# Designing a minibinder against glycerol-3-phosphate dehydrogenase

A methionine sits on a helix in this site, offering its flexible, nonpolar side chain amid small and hydrophobic neighbours, with charged residues farther out. The target is glycerol-3-phosphate dehydrogenase from Gammaproteobacteria, and its partner is a 90-residue minibinder.

Target sequence: MQLGGAVKNVIAIGAGMSDGIGFGANARTALITRGLAEMSRLGAALGADPATFMGMAGLGDLVLTCTDNQSRNRRFGMMLGQGMDVQSAQEKIGQVVEGYRNTKEVRELAHRFGVEMPITEEIYQVLYCGKNAREAALTLLGRARKDERSSH

Starting binder: EDILEKLGFKLKKDDGKLVLIAEGYIYYRGKEYEIKVKIRKINDDNYALKITVYDFKDNDEVEIEVDDLPSEDGQDIIKFLRAIYKSYNQ

Backbone model:
């Protein structure tokens, strides 16, 4: 149960970063939907009871959290996307941002079980390895062009 | 405060393409919402995914939709949604 919430928190940071950079609703939507796939893969790899791990509540919670400005994780991501460094963003929020710790925890599990979680990995690089938030977001969205249709 | 959901699943296969329509109710910050998920294969490379979270009491809605979800991601989501359905019906 807590693990599904942990992945949700990580994706919320990513959604906030995308918005903070100014990429718009299409980029946020791509991160949310790909984040759902990451959540699904991890749950399956762990053999977790789907109703306990995620369920429809987890799906809904992911969408609502990633679009709700009251979410600390989303606000944290937004500050990073706007150019604030990790330490300064944590201090400005002033309360525990669960997604910070969750990112490391989920990444460790993903590596242990051989699960591909690209969003989690890029967020980890920003939070723990000094990667620039804009660079990470562009890496995640480089194949998901949103400003023009691929047909034209 | 854990959110417990009641699920109605409608699994549909249209001409060899997988279409899953799942719906249920969730609680978020003390309010009840209706969630609907529709996922469908578009072609060998992409799936369409639509998630609607609707507050029918206040007539508010959050909707996300993509038509470029990579097929690997779409397949993983479908497998997990089907597993949720089976878990609820056992």
């Amino acid at each position: 149960m807590q693990l599904g919430g942990a992945v949700k928190n990580v994706i919320a940071i990513g959604a906030g970063m995308s918005d903070g950079i100014g990429f718009g609703a299409n980029a946020r939507t791509a991160l949310i939907t790909r984040g759902l796939a990451e959540m699904s893969r991890l749950g399956a790899a762990l053999g977790a009871d789907p109703a306990t791990f995620m369920g429809m509540a987890g799906l809904g919670d992911l969408v609502l959290t990633c679009t709700d400005n009251q979410s600390r994780n989303r606000r944290f991501g937004m500050m990073l996307g706007q150019g604030m460094d990790v330490q300064s963003a944590q201090e400005k929020i002033g309360q525990v941002v669960e997604g910070y710790r969750n990112t490391k925890e989920v990444r460790e599990l993903a590596h242990r079980f051989g699960v591909e979680m690209p969003i989690t990995e890029e967020i980890y690089q920003v939070l723990y390895c000094g990667k620039n938030a804009r660079e990470a977001a562009l890496t995640l969205l480089g194949r998901a062009r949103k400003d023009e249709r691929s047909s034209h | 405060e854990d959110i417990l959901e009641k699920l109605g699943f409608k699994l549909k296969k249209d001409d060899g393409k997988l279409v899953l329509i799942a719906e249920g109710y969730i609680y978020y910050r003390g309010k009840e919402y209706e969630i609907k998920v529709k996922i469908r294969k578009i072609n060998d490379d992409n799936y369409a995914l639509k998630i609607t979270v609707y507050d029918f009491k206040d007539n508010d809605e959050v909707e996300i939709e993509v038509d470029d979800l990579p097929s690997e991601d779409g397949q993983d989501i479908i497998k997990f949604l089907r597993a949720i359905y089976k878990s609820y019906n056992q």

All structures and binding effects described here are computed, and none has been measured. Each variant is made from the baseline, the best design so far. Mutations are always in the binder, and target residues are identified as such.

## 1. Ile26Thr + Arg29Val + Leu81Lys

Problem: What does Ile26Thr + Arg29Val + Leu81Lys do to the starting design?

Solution: Predicted affinity decreases sharply, and no reliable pose emerges. On strand 2, Ile26 originally rests against target Ala57 and Gly60, while Arg29 pairs with target Asp68. Leu81, on helix 2, grazes target Met56 and Leu59. Lost packing, a lost ion pair or a charge beside nonpolar residues could each be responsible.

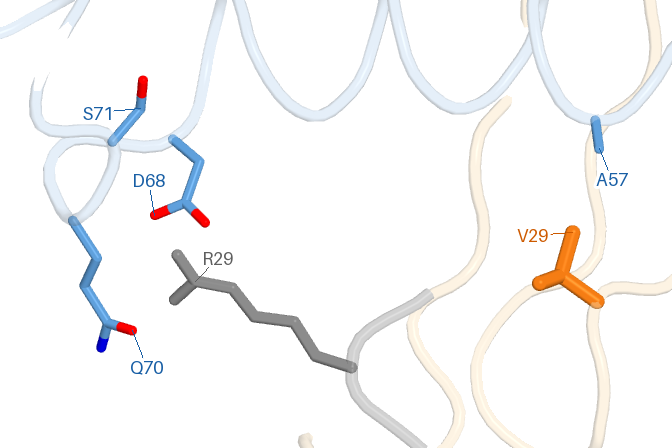
Arg29Val overlaid on the baseline pose, with the old side chain gray, the new one orange, and target Ala57, Asp68, Gln70 and Ser71 blue. These views use one predicted model apiece and draw its polar contacts as dashes; the discussion ignores those that don't recur across predictions.

## 2. Tyr28Asn + Ile35Gln + Val66Ile

Problem: How do the strands respond to Tyr28Asn + Ile35Gln + Val66Ile?

Solution: Predicted affinity is essentially unchanged, so the baseline stays. Asn28 gives up tyrosine's contacts with target Asp61, Leu64 and Asp68. Gln35 adds hydrogen bonds to the target backbone at Met56 and Gly60, and Ile66 trades target Thr29 for Ala30. These gains and losses may cancel.

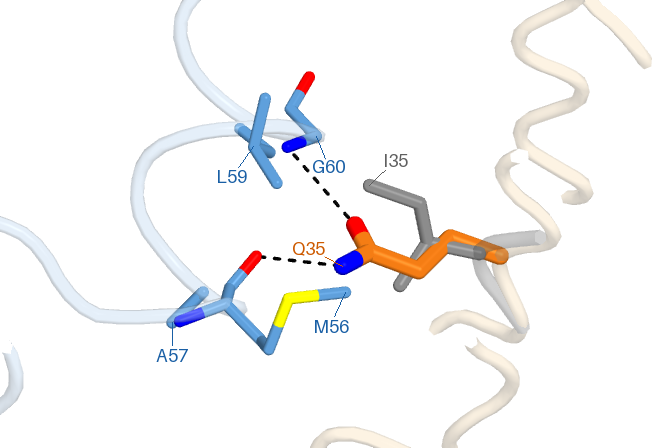
Ile35Gln with target Met56, Ala57, Leu59 and Gly60.

## 3. Asp73Pro

Problem: What follows from Asp73Pro in helix 2?

Solution: The mutation is expected to reduce affinity and is dropped. Asp73 touches target Ala37 and forms a salt bridge with target Arg41, whereas proline only brushes target Arg34 and Ala37. Losing the charge pair is a likely cause, though proline may also disturb the helix.

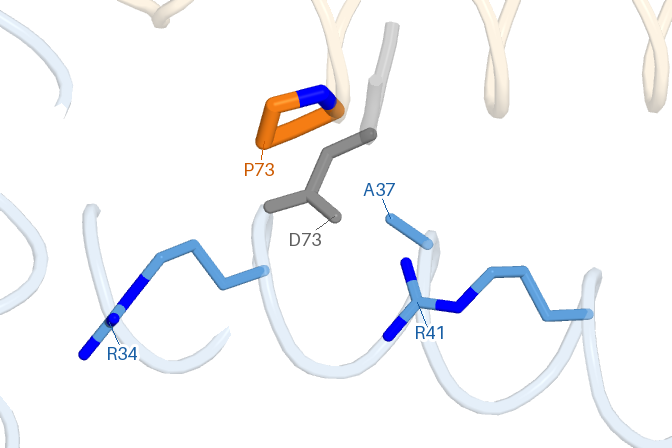
Asp73Pro with target Arg34, Ala37 and Arg41.

## 4. Ile84Leu

Problem: Does Ile84Leu, an exchange of isomers in helix 2, matter?

Solution: The modelled interface improves, and this variant becomes the baseline. Leucine keeps isoleucine's contacts with target Pro50 and Gly55 and also reaches target Ala51 and Met56. Branching farther from the backbone probably fits this patch better, even though binder Phe9 and Ile35 lose some packing.

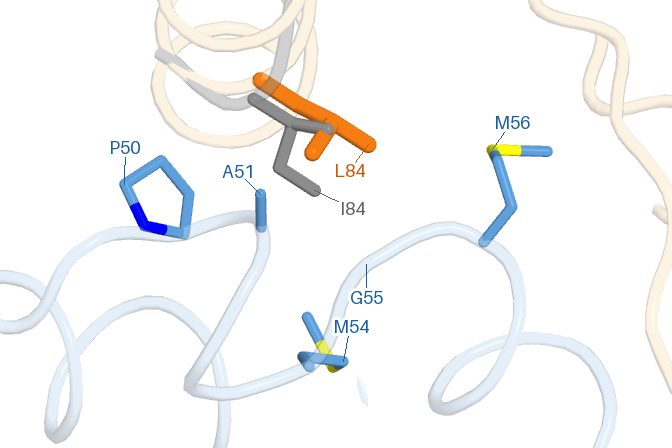
Ile84Leu with target Pro50, Ala51, Met54, Gly55 and Met56.

## 5. Asp73Lys + Leu84Tyr + Tyr88Gln

Problem: How does helix 2 fare with Asp73Lys + Leu84Tyr + Tyr88Gln?

Solution: A large decrease in affinity is predicted, with no dependable placement of the binder. Lysine replaces an acidic partner of target Arg41 with a like charge, tyrosine may crowd the patch around target Gly55, and glutamine removes a ring that lies against target Ala51. Their effects cannot be separated, and none is kept.

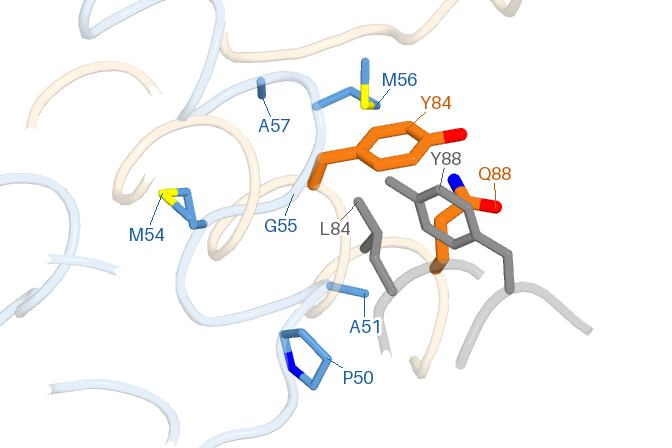
Leu84Tyr + Tyr88Gln overlaid on the baseline pose, with target Pro50, Ala51 and Met54 through Ala57.

## 6. Lys36Arg

Problem: What is the effect of Lys36Arg on strand 3?

Solution: Predicted affinity holds steady, and the baseline keeps lysine. Both side chains are positive and neither consistently reaches the target, which fits a neutral result.

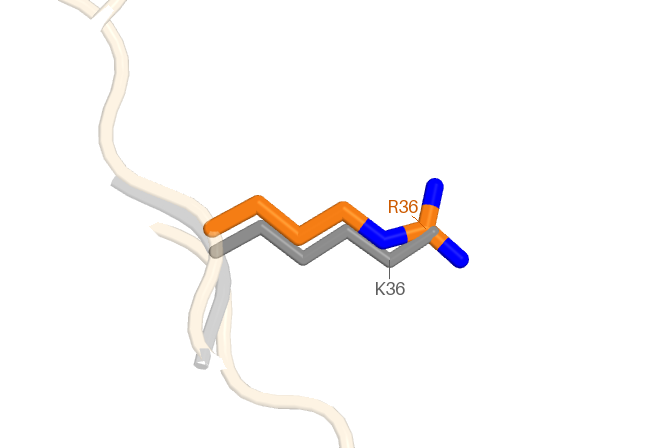
Lys36Arg, with no target residue close enough to draw.

## 7. Tyr28Arg

Problem: What happens when Tyr28Arg puts a charge on strand 2?

Solution: Little change in affinity is expected, so tyrosine stays. In the baseline its ring lies against target Asp61, and arginine forms a salt bridge with that residue instead. The cost of drawing both charges out of water may offset their attraction.

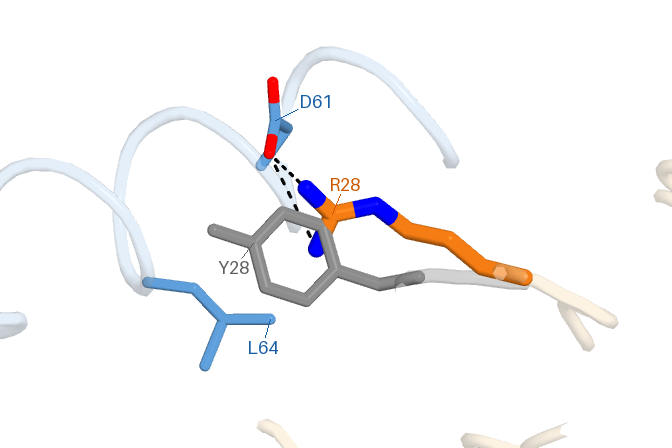
Tyr28Arg with target Asp61 and Leu64, the old binder overlaid on the new pose.

## 8. Glu23Pro + Arg29Trp + Leu84Met

Problem: How does Glu23Pro + Arg29Trp + Leu84Met compare with the baseline?

Solution: Predicted affinity increases, and all three mutations enter the baseline. Flexible Met84 touches the same target residues as leucine. Pro23, in a loop, loses glutamate's faint contact with target Met56, and position 29 has no consistent target contact just before or after the change.

The binder also shifts, bringing its Leu18 and Tyr28 onto target Met56, although its Glu32 approaches the like-charged target Asp61. Packing around the methionine may explain the gain, but no single mutation can take the credit.

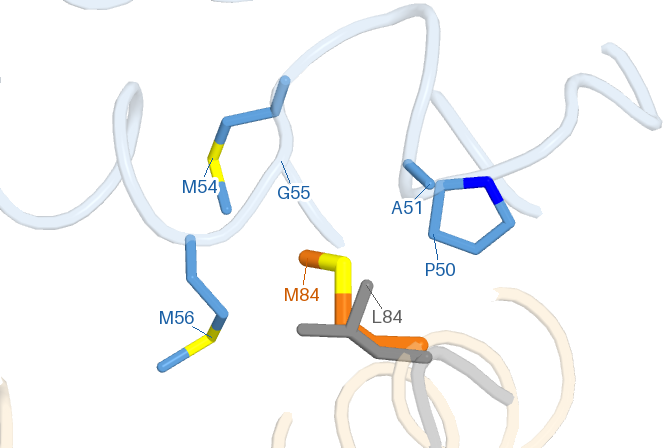
Leu84Met with target Pro50, Ala51, Met54, Gly55 and Met56.

## 9. Phe80Tyr

Problem: What does the added hydroxyl of Phe80Tyr do in helix 2?

Solution: The modelled interface deteriorates, so phenylalanine stays. Both rings contact target Ser40, Pro50, Phe53 and Met54, and tyrosine also reaches target Gly43. However, the binder moves, and its Leu18 and Tyr28 leave target Met56. The pocket may have trouble accommodating a polar tip.

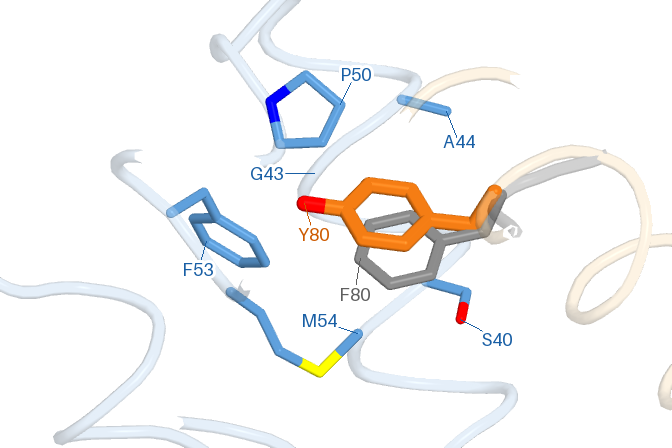
Phe80Tyr with target Ser40, Gly43, Ala44, Pro50, Phe53 and Met54.

## 10. Asp68Tyr + Asp73Trp + Ser87Tyr

Problem: What comes of introducing aromatics through Asp68Tyr + Asp73Trp + Ser87Tyr?

Solution: This combination is expected to reduce affinity and is set aside. Trp73 leans on target Arg34 in place of the salt bridge to target Arg41. Tyr87 meets target Ala51 but loses serine's hydrogen bond to target Asp49. Binder loop position 68 makes no lasting contact either way. The new packing seems a poor substitute for the polar pairings.

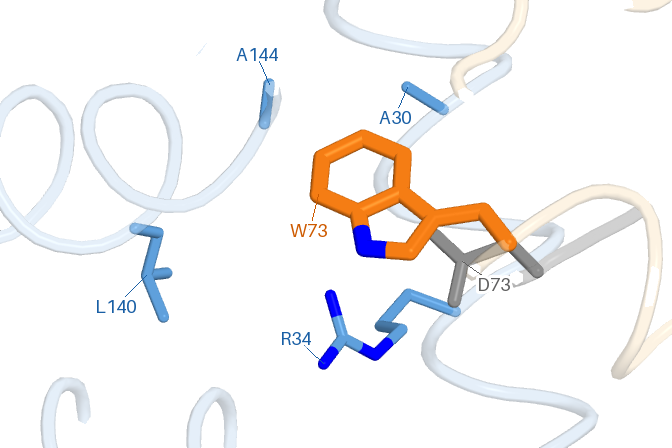
Asp73Trp with target Ala30, Arg34, Leu140 and Ala144, the old binder overlaid on the new pose.

## 11. Leu11Phe + Leu49Lys + Tyr88Phe

Problem: Where does Leu11Phe + Leu49Lys + Tyr88Phe lead?

Solution: Predicted affinity decreases steeply, leaving no trustworthy pose. In the baseline, which stands, loop residue Leu11 contacts target Thr52 and Phe53, and Leu49 on strand 4 contacts target Thr33. Tyr88 hydrogen-bonds to the backbone of target Met56. Extra bulk, a buried charge or the missing hydroxyl could each contribute.

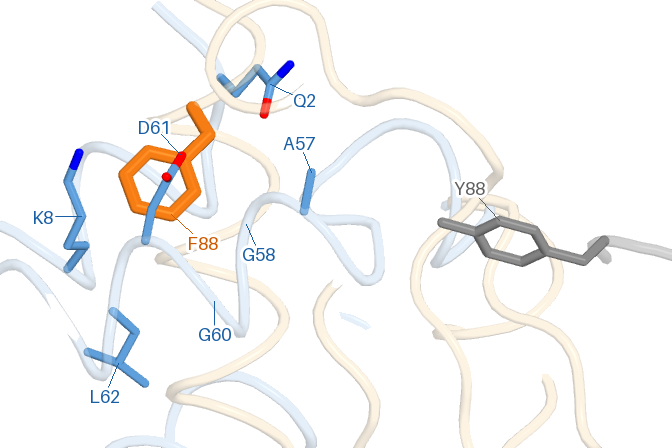
Tyr88Phe overlaid on the baseline pose, with target residues including Ala57, Gly58, Gly60 and Asp61.

## 12. Arg82Ile

Problem: How does Arg82Ile in helix 2 affect the design?

Solution: The modelled interface deteriorates greatly, and arginine is retained. Neither side chain steadily touches the target, so direct contacts do not explain this. The pose shifts and binder Leu18 and Tyr28 lose target Met56, suggesting an indirect effect.

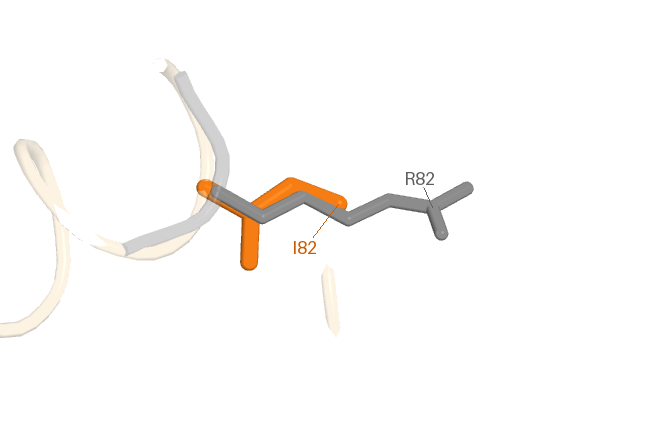
Arg82Ile, with no target residue near enough to show.

## 13. Phe9Thr + Tyr28Phe + Leu69Asn

Problem: What results from Phe9Thr + Tyr28Phe + Leu69Asn?

Solution: These mutations are expected to reduce affinity substantially and are discarded. In the current baseline, Phe9 nestles among target Met1, Leu3, Ala6 and Leu109, and Leu69 meets target Thr33. Their polar replacements lose these contacts, while Phe28 still touches target Met56. The two loop mutations are thus plausible causes, though neither is tested alone.

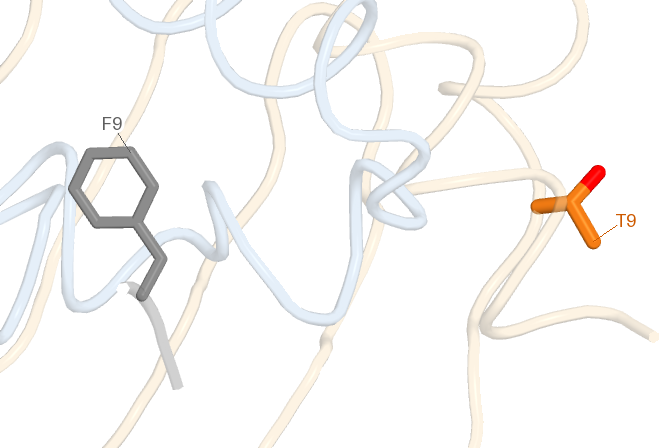
Phe9Thr, the old binder overlaid on the new pose, with no target residue close enough to draw.

## 14. Trp29Lys

Problem: What does Trp29Lys change on strand 2?

Solution: Predicted affinity decreases sharply, so tryptophan remains. Lysine gains a salt bridge to target Asp68 where tryptophan has no stable contact. Yet the binder repositions, again pulling its Leu18 and Tyr28 off target Met56. Tryptophan may favor the baseline pose indirectly.

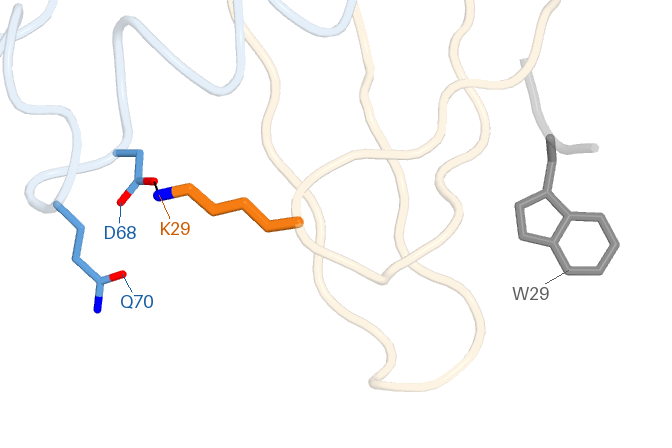
Trp29Lys with target Asp68 and Gln70, the old binder overlaid on the new pose.

## 15. Lys10Glu

Problem: Does reversing a loop charge with Lys10Glu matter?

Solution: Predicted affinity stays about level, and the baseline is kept. Both residues form a backbone-to-backbone hydrogen bond with target Met1, which probably explains why the side chain matters little.

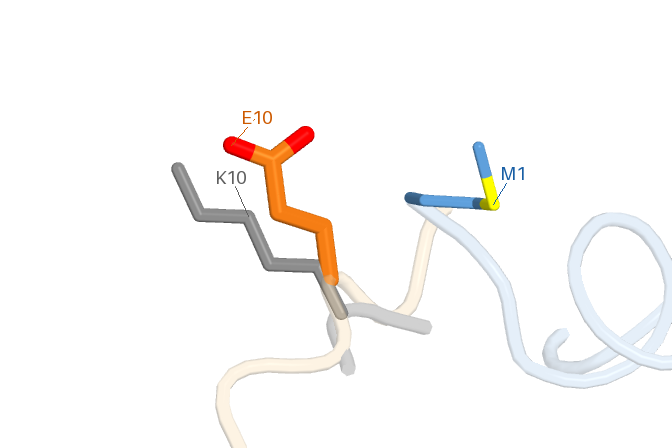
Lys10Glu with target Met1.

## What this target wants

The best design is variant 8, which differs from the start by Glu23Pro + Arg29Trp + Ile84Met. Its predicted affinity is far higher, and its interface is modelled with confidence.

Final binder: EDILEKLGFKLKKDDGKLVLIAPGYIYYWGKEYEIKVKIRKINDDNYALKITVYDFKDNDEVEIEVDDLPSEDGQDIIKFLRAMYKSYNQ

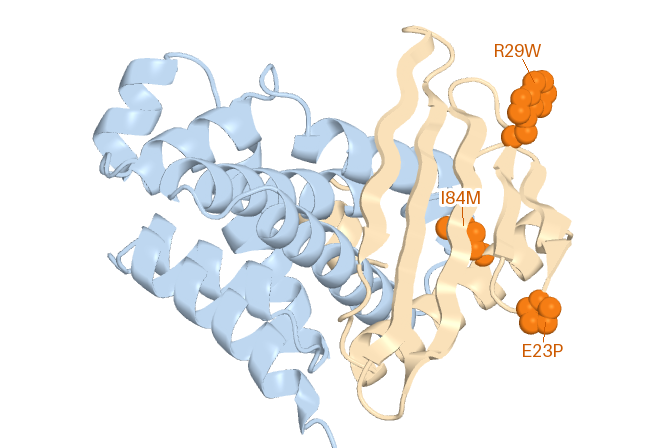
The final complex, with the target pale blue, the binder pale orange and side chains that differ from the start as orange spheres.

The predictions favor enclosing target Met56 with nonpolar and aromatic side chains, here binder Leu18, Tyr28, Ile35, Met84 and Tyr88. Binder position 84 suits leucine or, alongside Pro23 and Trp29, methionine, and position 80 prefers phenylalanine to tyrosine. Hydrophobic residues at binder positions 9, 11, 49 and 69 appear worth keeping, although that evidence comes from combined mutations.

Among polar contacts, the models favor an acid at binder position 73, which joins binder Asp76 in pairing with target Arg41, and possibly a small hydrogen-bond donor at 87 facing target Asp49. They disfavor mutations that disturb the packing around target Met56, even those that add a salt bridge or lie outside the contact surface.